The target was a phage portal protein from Bacillus.

Target sequence: MRTFYVYDKQTGRYLENVIIFPSYDTKTDNDGNVIEWIPVYKNIPENSTEIPLPQPNWKPVWDGEKWVETITEEELEEINKPQPHKPSEIEKLNALITEMKDKQETLEEENAGLVLSSIKKEMTLELMQEEQSTLVLNLIKGGVL

Starting minibinder sequence: SYFMELIALARQIPDPLLRRMELEYVILASEEVRRLSPPEHRRALAEKVYRQMKPRLEAFIAQ

Backbone model:
């Protein structure tokens, strides 16, 4: 798969990520068995780059060669400013509920990431086991065993 | 989560070569979504990936 970071044609402002999954061409043996799935990428967006956004970012702009952060110190301070009024008891409770919900979502994402990392390790072990089995078969065919 | 459902679908692909490739793509897509900043956009991107991959994986399962 390939990831593209789409920018506005006129301003270069970051708009969205586009993840593209391939179509496939197949390669077969003389018996008609599929031996290879060849990735083919279509519909690659114009006004995009495979160069990833910097981390962290706020107002990234594509300059033709790289992502440039355009947020000002004033804009950053404005984002970090407290609310302009004293929060009521209800507003404090709603803020706590929102914070707890956000923490729960973060924990769920971290847990899902650990499960996916475990699956990735399982796939790697399966490849190693297949390579080991191939080596043993080659030794048998070579008359060592 | 969206990626756990996609893994379950990809595991149902009959062709072992295609199944492995599609499992890798689901994992790579999950890693890409996790790298996205700001964090509030991660759920929207995950949903977009799910909407894109689900019918694709279902089509491969039907083969």
């Amino acid at each position: 798969m390939r990831t593209f970071y789409v920018y506005d044609k006129q301003t270069g402002r970051y708009l969205e990520n586009v993840i593209i999954f391939p179509s496939y061409d197949t390669k077969t043996d003389n018996d008609g068995n599929v031996i290879e799935w060849i990735p083919v990428y279509k519909n690659i967006p114009e006004n995009s780059t495979e160069i990833p956004l910097p981390q962290p970012n706020w107002k990234p702009v594509w300059d033709g060669e790289k992502w440039v952060e355009t947020i000002t110190e004033e804009e950053l301070e404005e984002i970090n400013k407290p609310q302009p009024h004293k929060p009521s008891e209800i507003e404090k409770l709603n803020a706590l509920i929102t914070e707890m919900k956000d923490k729960q979502e973060t924990l769920e994402e971290e847990n899902a990431g650990l499960v996916l990392s475990s699956i990735k390790k399982e796939m790697t072990l399966e490849l190693m086991q297949e390579e080991q089995s191939t080596l043993v078969l080659n030794l048998i065919k070579g008359g060592v065993l | 989560s969206y990626f756990m459902e996609l893994i379950a679908l990809a595991r149902q692909i009959p062709d072992p070569l295609l199944r492995r490739m599609e499992l890798e793509y689901v994992i790579l897509a999950s890693e890409e979504v996790r790298r996205l900043s700001p964090p509030e956009h991660r759920r929207a991107l995950a949903e977009k990936v799910y909407r894109q991959m689900k019918p694709r994986l279902e089509a491969f399962i039907a083969q």

All complexes described here were modelled, and the binding outcomes were predicted from them rather than measured.

The first candidate carried L17I and R43K, and with both in place the binder was predicted to bind about as well as the starting design. In helix 2, L17 had packed against target I35 and W37, whereas I17 reached only W37. In helix 3, K43 kept the positive charge and the salt bridge to target E105. Binder R20 added a hydrogen bond to the backbone of target M123. The starting design remained the parent, the best design so far.

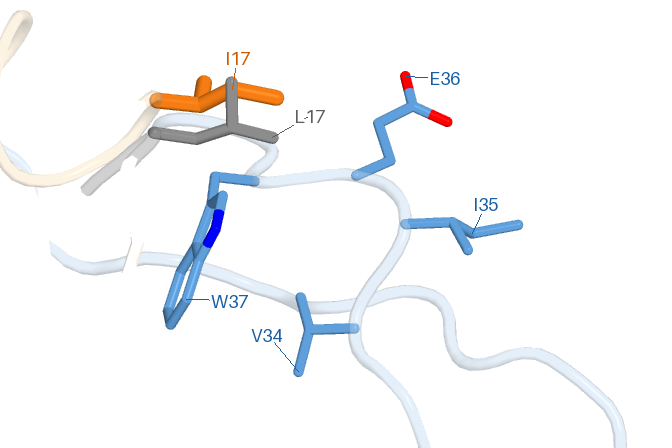
L17I near target I35 and W37, with the old side chain in gray, the new one in orange and target residues in blue. In every panel, a dashed line is a polar contact in that particular model; the text counts only contacts that most of the models share.

The E31D and R34K changes, both in helix 2, seemed to hurt predicted binding. E31 had formed a salt bridge with target K120, and R34 had grazed target G113. The candidate could not be placed reliably, so its contacts were unknown. Both charges were conserved, suggesting that reach or shape mattered at one or both positions.

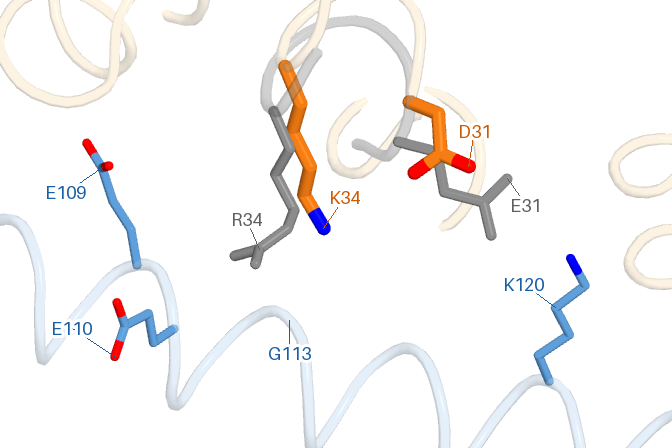
E31D and R34K laid onto the parent's pose, near target E109, G113 and K120.

For V26I with L28E, the computed call was no real difference. In helix 2, V26 had made no lasting target contact, and the larger I26 only brushed target L116. E28 lay against target M1 as leucine had, probably through the nonpolar part of its side chain. Binder R56 stopped packing on target P22.

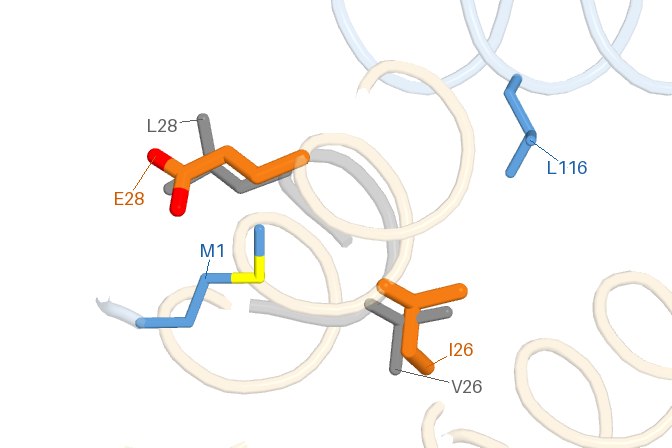
V26I and L28E with target M1 and L116.

Given F60Y and Q63F, the binder was expected to bind much as before. Y60 in helix 3 preserved the aromatic contact with target Y24. At the chain's end, F63 packed against target W37, which Q63 had hardly reached, while binder L17 lost target I35. The added ring brought no evident net benefit.

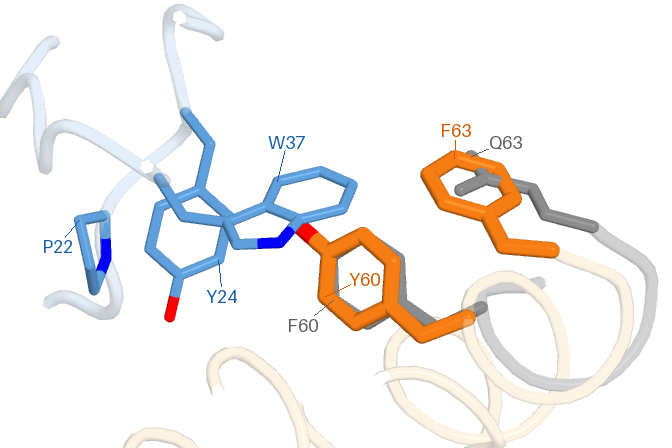
F60Y and Q63F with target P22, Y24 and W37.

Predicted binding strength for the L17Q candidate was higher than for the parent. The polar Q17 stayed against target W37 but gave up I35. Binder M21 also lost target P39, and binder A29 lost target M1. These losses did not explain the improvement. L17Q was carried forward into the new parent.

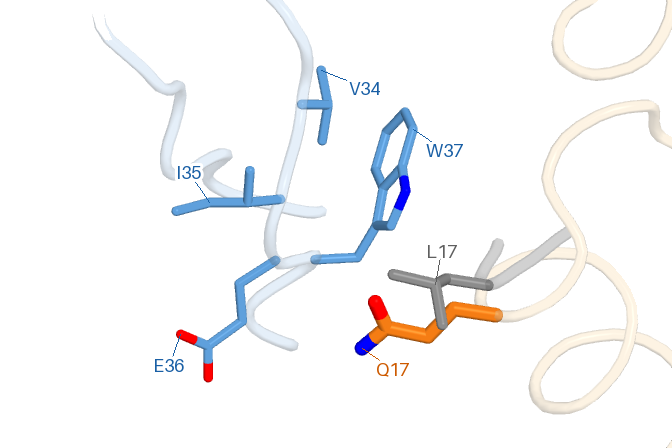
L17Q beside target V34, I35, E36 and W37.

With S37N in place, the modelled binder plausibly bound the target about the same. In the loop between helices 2 and 3, the parent's S37 had only skimmed target Q55, while N37 hydrogen-bonded to it. Binder R43, however, lost its salt bridge to target E105, perhaps offsetting the gain. The change was set aside.

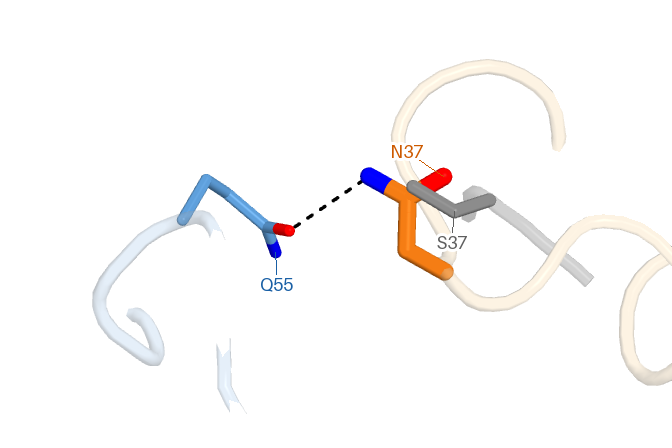
S37N beside target Q55.

Together, R34E and R56M seemed to hurt predicted binding badly. R34 had lightly touched target G113 and L116. R56, in helix 3, had packed against target F21 and P22 and hydrogen-bonded to the P22 backbone, which a methionine side chain cannot do. No dependable pose emerged, and the effect of removing R56 could not be separated from the charge reversal at 34.

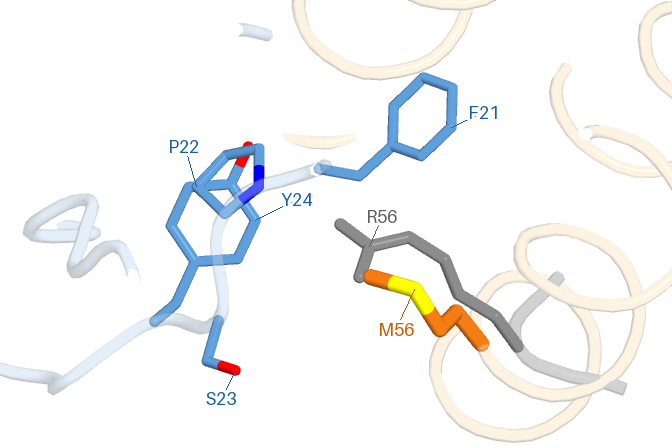
R56M with target F21, P22, S23 and Y24.

For S37N with H41R, the computed call was far better. N37 now packed against target N57 and W58 and hydrogen-bonded to N57 through its own backbone. In helix 3, H41 had lacked a stable contact, whereas R41 lay against target Y14 and hydrogen-bonded to the backbone of target W58. Binder R35 gained contacts with target Q55 and N57, and binder Y25 a hydrogen bond to target Y24, though binder A29 left target F21. Since S37N alone had been neutral, the longer residue at 41 probably anchored this region, alone or in concert with N37. Both changes entered the parent.

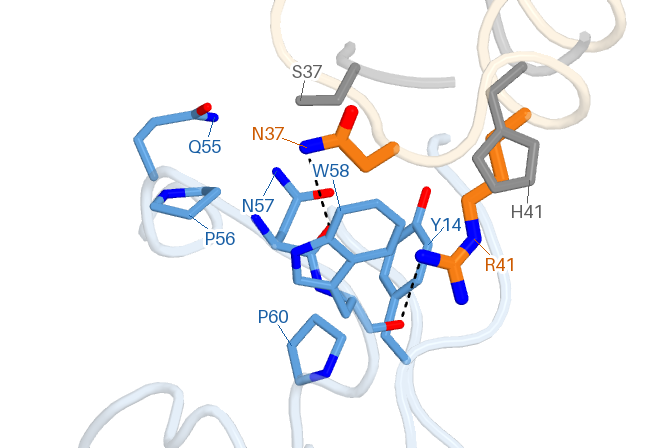
S37N and H41R with target Y14, Q55, N57 and W58.

If given F60W, the binder was predicted to bind no differently. The larger ring kept target Y24 and also reached target W37. As with Q63F, extra aromatic contact with W37 appeared to add little, and the parent kept F60.

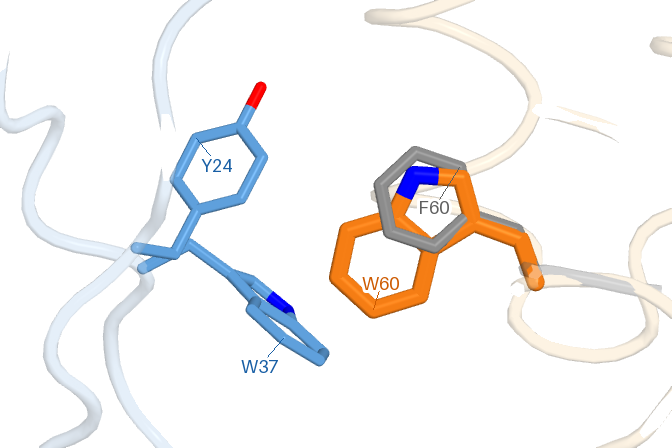
F60W with target Y24 and W37.

Computed binding strength for L45D was far lower than for the parent. L45 in helix 3 had rested against target N17 and I19, while D45 held no lasting contact. Binder R35 lost target Q55, and binder Y25 lost its bond to target Y24, despite new packing by binder E22, A29 and E32. A short, charged side chain was probably a poor partner for the nonpolar I19.

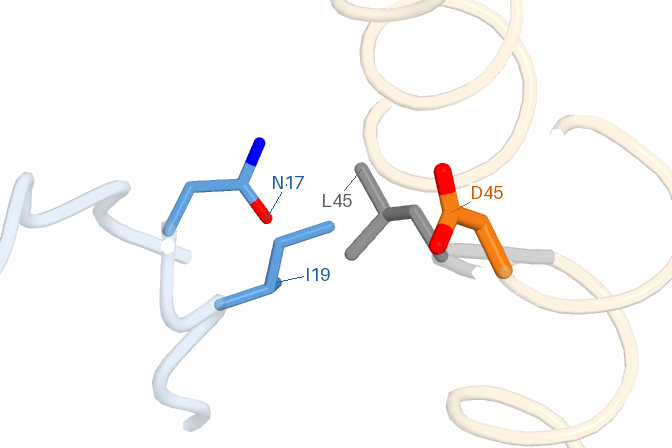
L45D beside target N17 and I19.

With N37S and K48R in place, the binder was predicted to bind far worse. S37 lost the loop's hold on target N57 and W58. In helix 3, R48 kept the salt bridge to target E16 but lacked lysine's hydrogen bond to the target N17 backbone. The contacts recently gained by binder Y25 and R35 disappeared, and binder A29 returned to target F21. Neither change could be blamed alone.

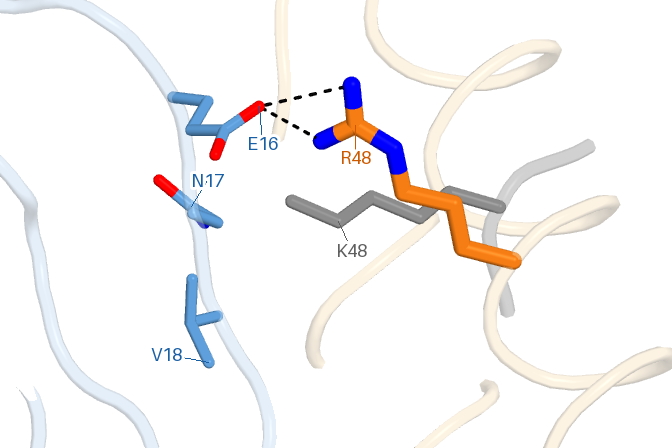
K48R with target E16, N17 and V18.

The Y25F change seemed to hurt modelled binding. In helix 2, F25 still packed against target M1, F21 and P22, but without the hydroxyl it could not hydrogen-bond to target Y24. That bond was the likeliest source of the difference in this parent.

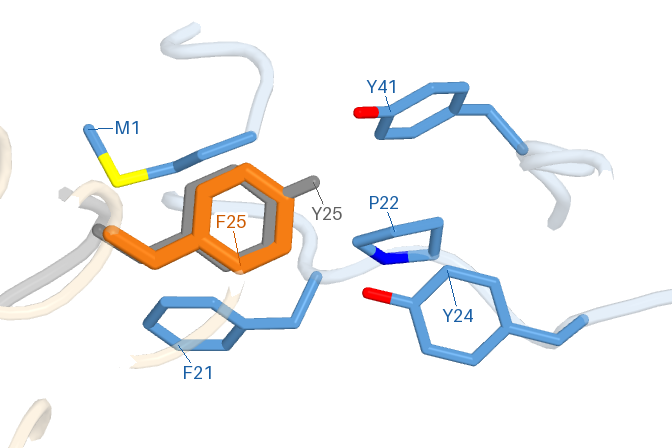
Y25F with target M1, F21, P22 and Y24.

For S30H, the predicted call was worse. S30 in helix 2 had scarcely met target L116, and H30 packed against it. The added contact did not account for the decline, although a bulky polar ring may have been awkward beside that nonpolar side chain.

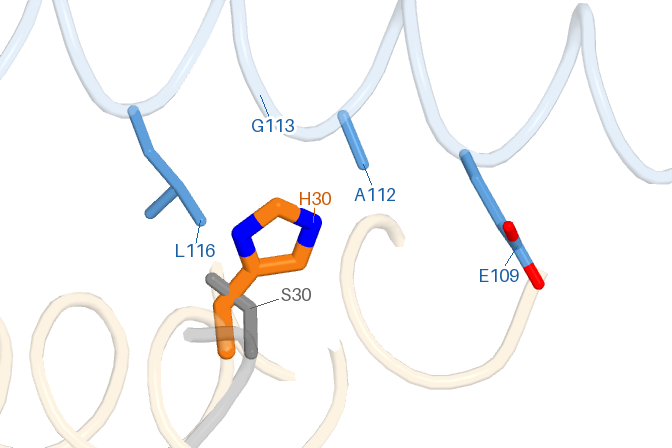
S30H near target A112, G113 and L116.

Given Y25N and N37S, the binder was expected to bind far worse. Y25 had engaged target M1, F21, P22 and Y24, and N37 had engaged target N57 and W58. The candidate yielded no trustworthy pose. Losing the ring over a largely nonpolar patch was a plausible cause, though the loop change could have contributed.

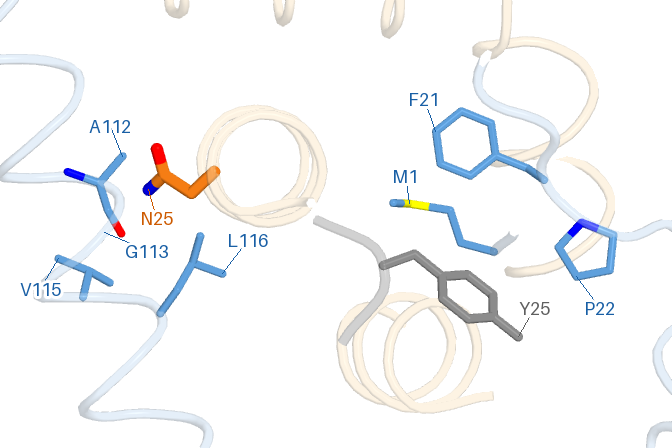
Y25N laid onto the parent's pose, near target M1, F21, P22 and L116.

Predicted binding strength for V49F with R56M was far below the parent's. V49 in helix 3 had only grazed target I19 and F21, while R56 had held target F21 and P22. The new contacts could not be assigned with confidence. Phenylalanine may have crowded the site, or the loss of arginine's hydrogen bond may have been costly.

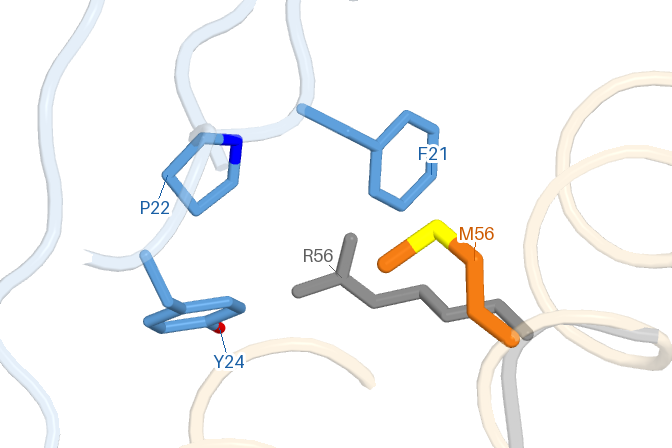
R56M with target F21, P22 and Y24.

With E32N and R56A in place, the modelled binder plausibly bound far worse. E32 in helix 2 had packed against target T3 and I19 and hydrogen-bonded to target Y5. Both replacements shortened the side chain and removed a charge, and the binder's placement became uncertain. Every candidate lacking R56 had fared very poorly, which implicated that residue, but each had also carried another change.

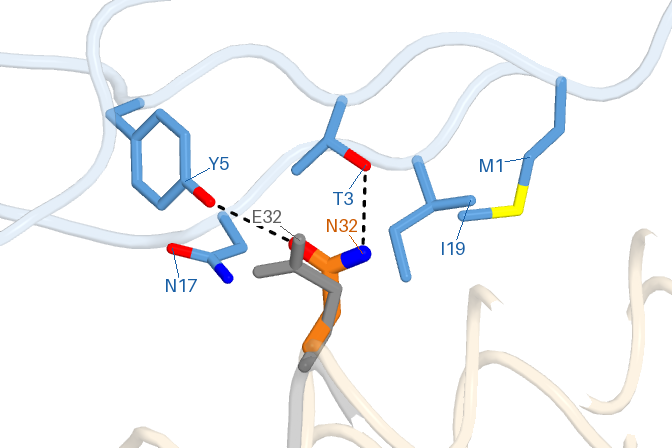
E32N with target T3, Y5 and I19.

Combined, Y25F and I27L seemed to do nothing to predicted binding. F25 again kept its packing and lost the bond to target Y24. In helix 2, L27 met target L116 and K120 just as I27 had. Because Y25F alone had been worse, I27L apparently compensated, though the contacts did not show how. The parent was unchanged.

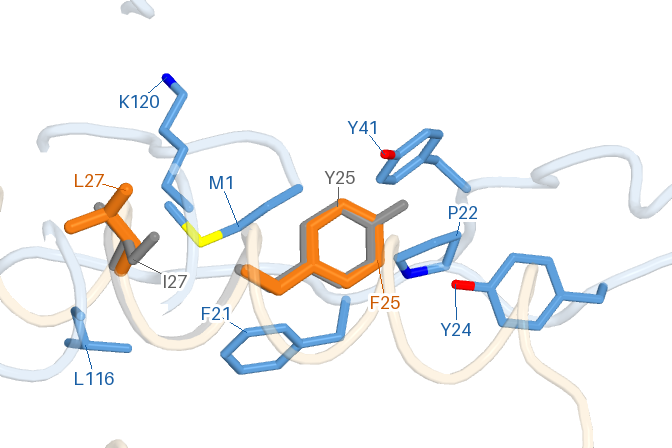
Y25F and I27L with target F21, Y24, L116 and K120.

For R41W with E47R, the computed call was better. W41 kept target Y14 and traded the hydrogen bond to the target W58 backbone for packing on target P60. Position 47, also in helix 3, had no persistent target contact either way. Binder N37 gained target P56 and binder P38 gained target W58, while binder R35 stopped packing on target Q55. A broad ring against tyrosine and proline was a plausible explanation, but R41W was not tested alone. Both changes were carried forward.

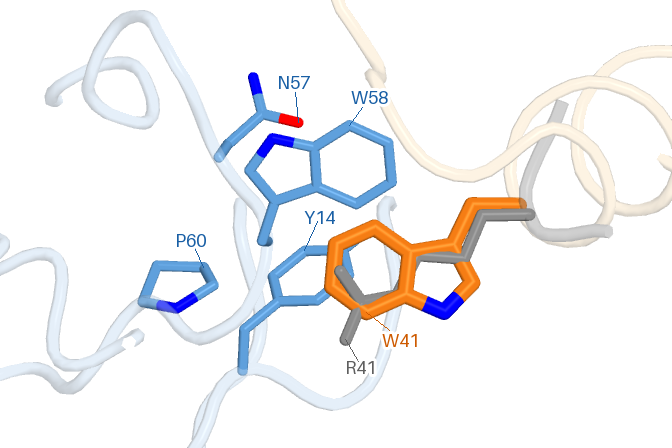
R41W with target Y14, N57, W58 and P60.

If given N37S, this parent was predicted to bind about the same. S37 kept the hydrogen bonds to target N57 and the packing on N57 and W58, but lost target P56. Binder R35 lost its backbone bond to target Q55. With W41 nearby, the loop apparently stayed seated without asparagine. The parent retained N37.

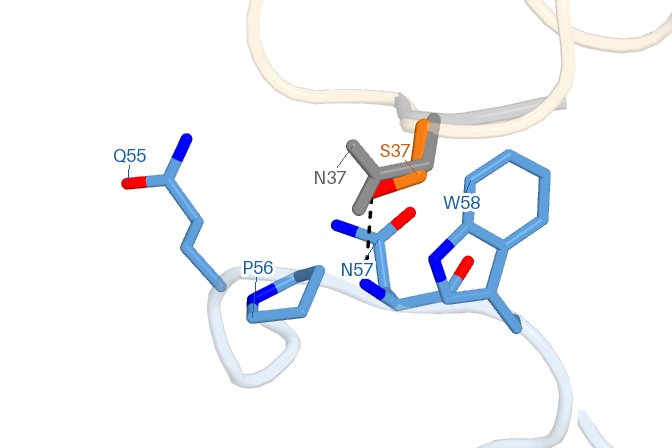
N37S with target Q55, P56, N57 and W58.

The best design overall carried L17Q, S37N, H41W and E47R relative to the start. It was predicted to bind far better than the starting design, and its interface was modelled with confidence.

Final sequence: SYFMELIALARQIPDPQLRRMELEYVILASEEVRRLNPPEWRRALARKVYRQMKPRLEAFIAQ

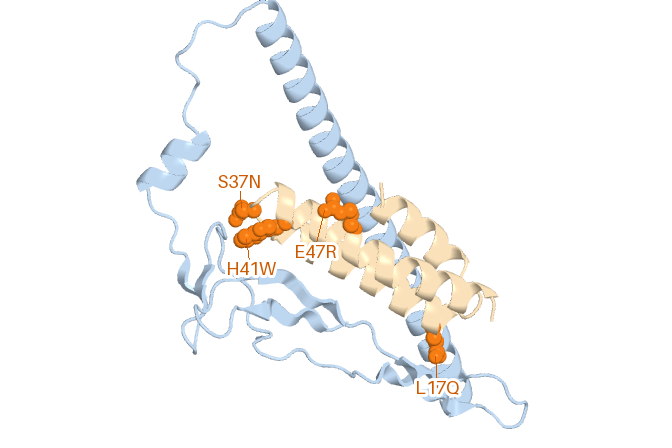
The whole final complex, with the target in pale blue, the binder in pale orange and side chains that differ from the start as orange spheres.

Taken together, the predictions favored a binder that covered the target's F21 and P22 patch with a ring at 25, preferably tyrosine, and probably needed arginine at 56 to bond to the backbone there. They also favored a nonpolar residue at binder 45 against target N17 and I19. The largest gain came when the binder engaged the region around target Y14, N57 and W58. That region appeared to want a large side chain at binder 41, with tryptophan in the best design, and a small polar residue at 37, where asparagine or serine served alongside W41. Glutamine was preferred to leucine at binder 17, for unclear reasons.

The best modelled interface also kept binder M4, I7 and L23 against the nonpolar helical residues V115, L116, I119 and M123 of the target, although these binder positions were never varied. Binder E32 bonded to target Y5, and binder R20, R42, R43 and K48 paired with target E130, E109, E105 and E16, respectively. The predictions disfavored aspartate at binder 45, histidine at 30, and the paired changes that removed R56 or the ring at 25. Even charge-preserving swaps at 31, 34 and 48 appeared in poorer candidates, and extra aromatic bulk toward target W37 brought no predicted gain.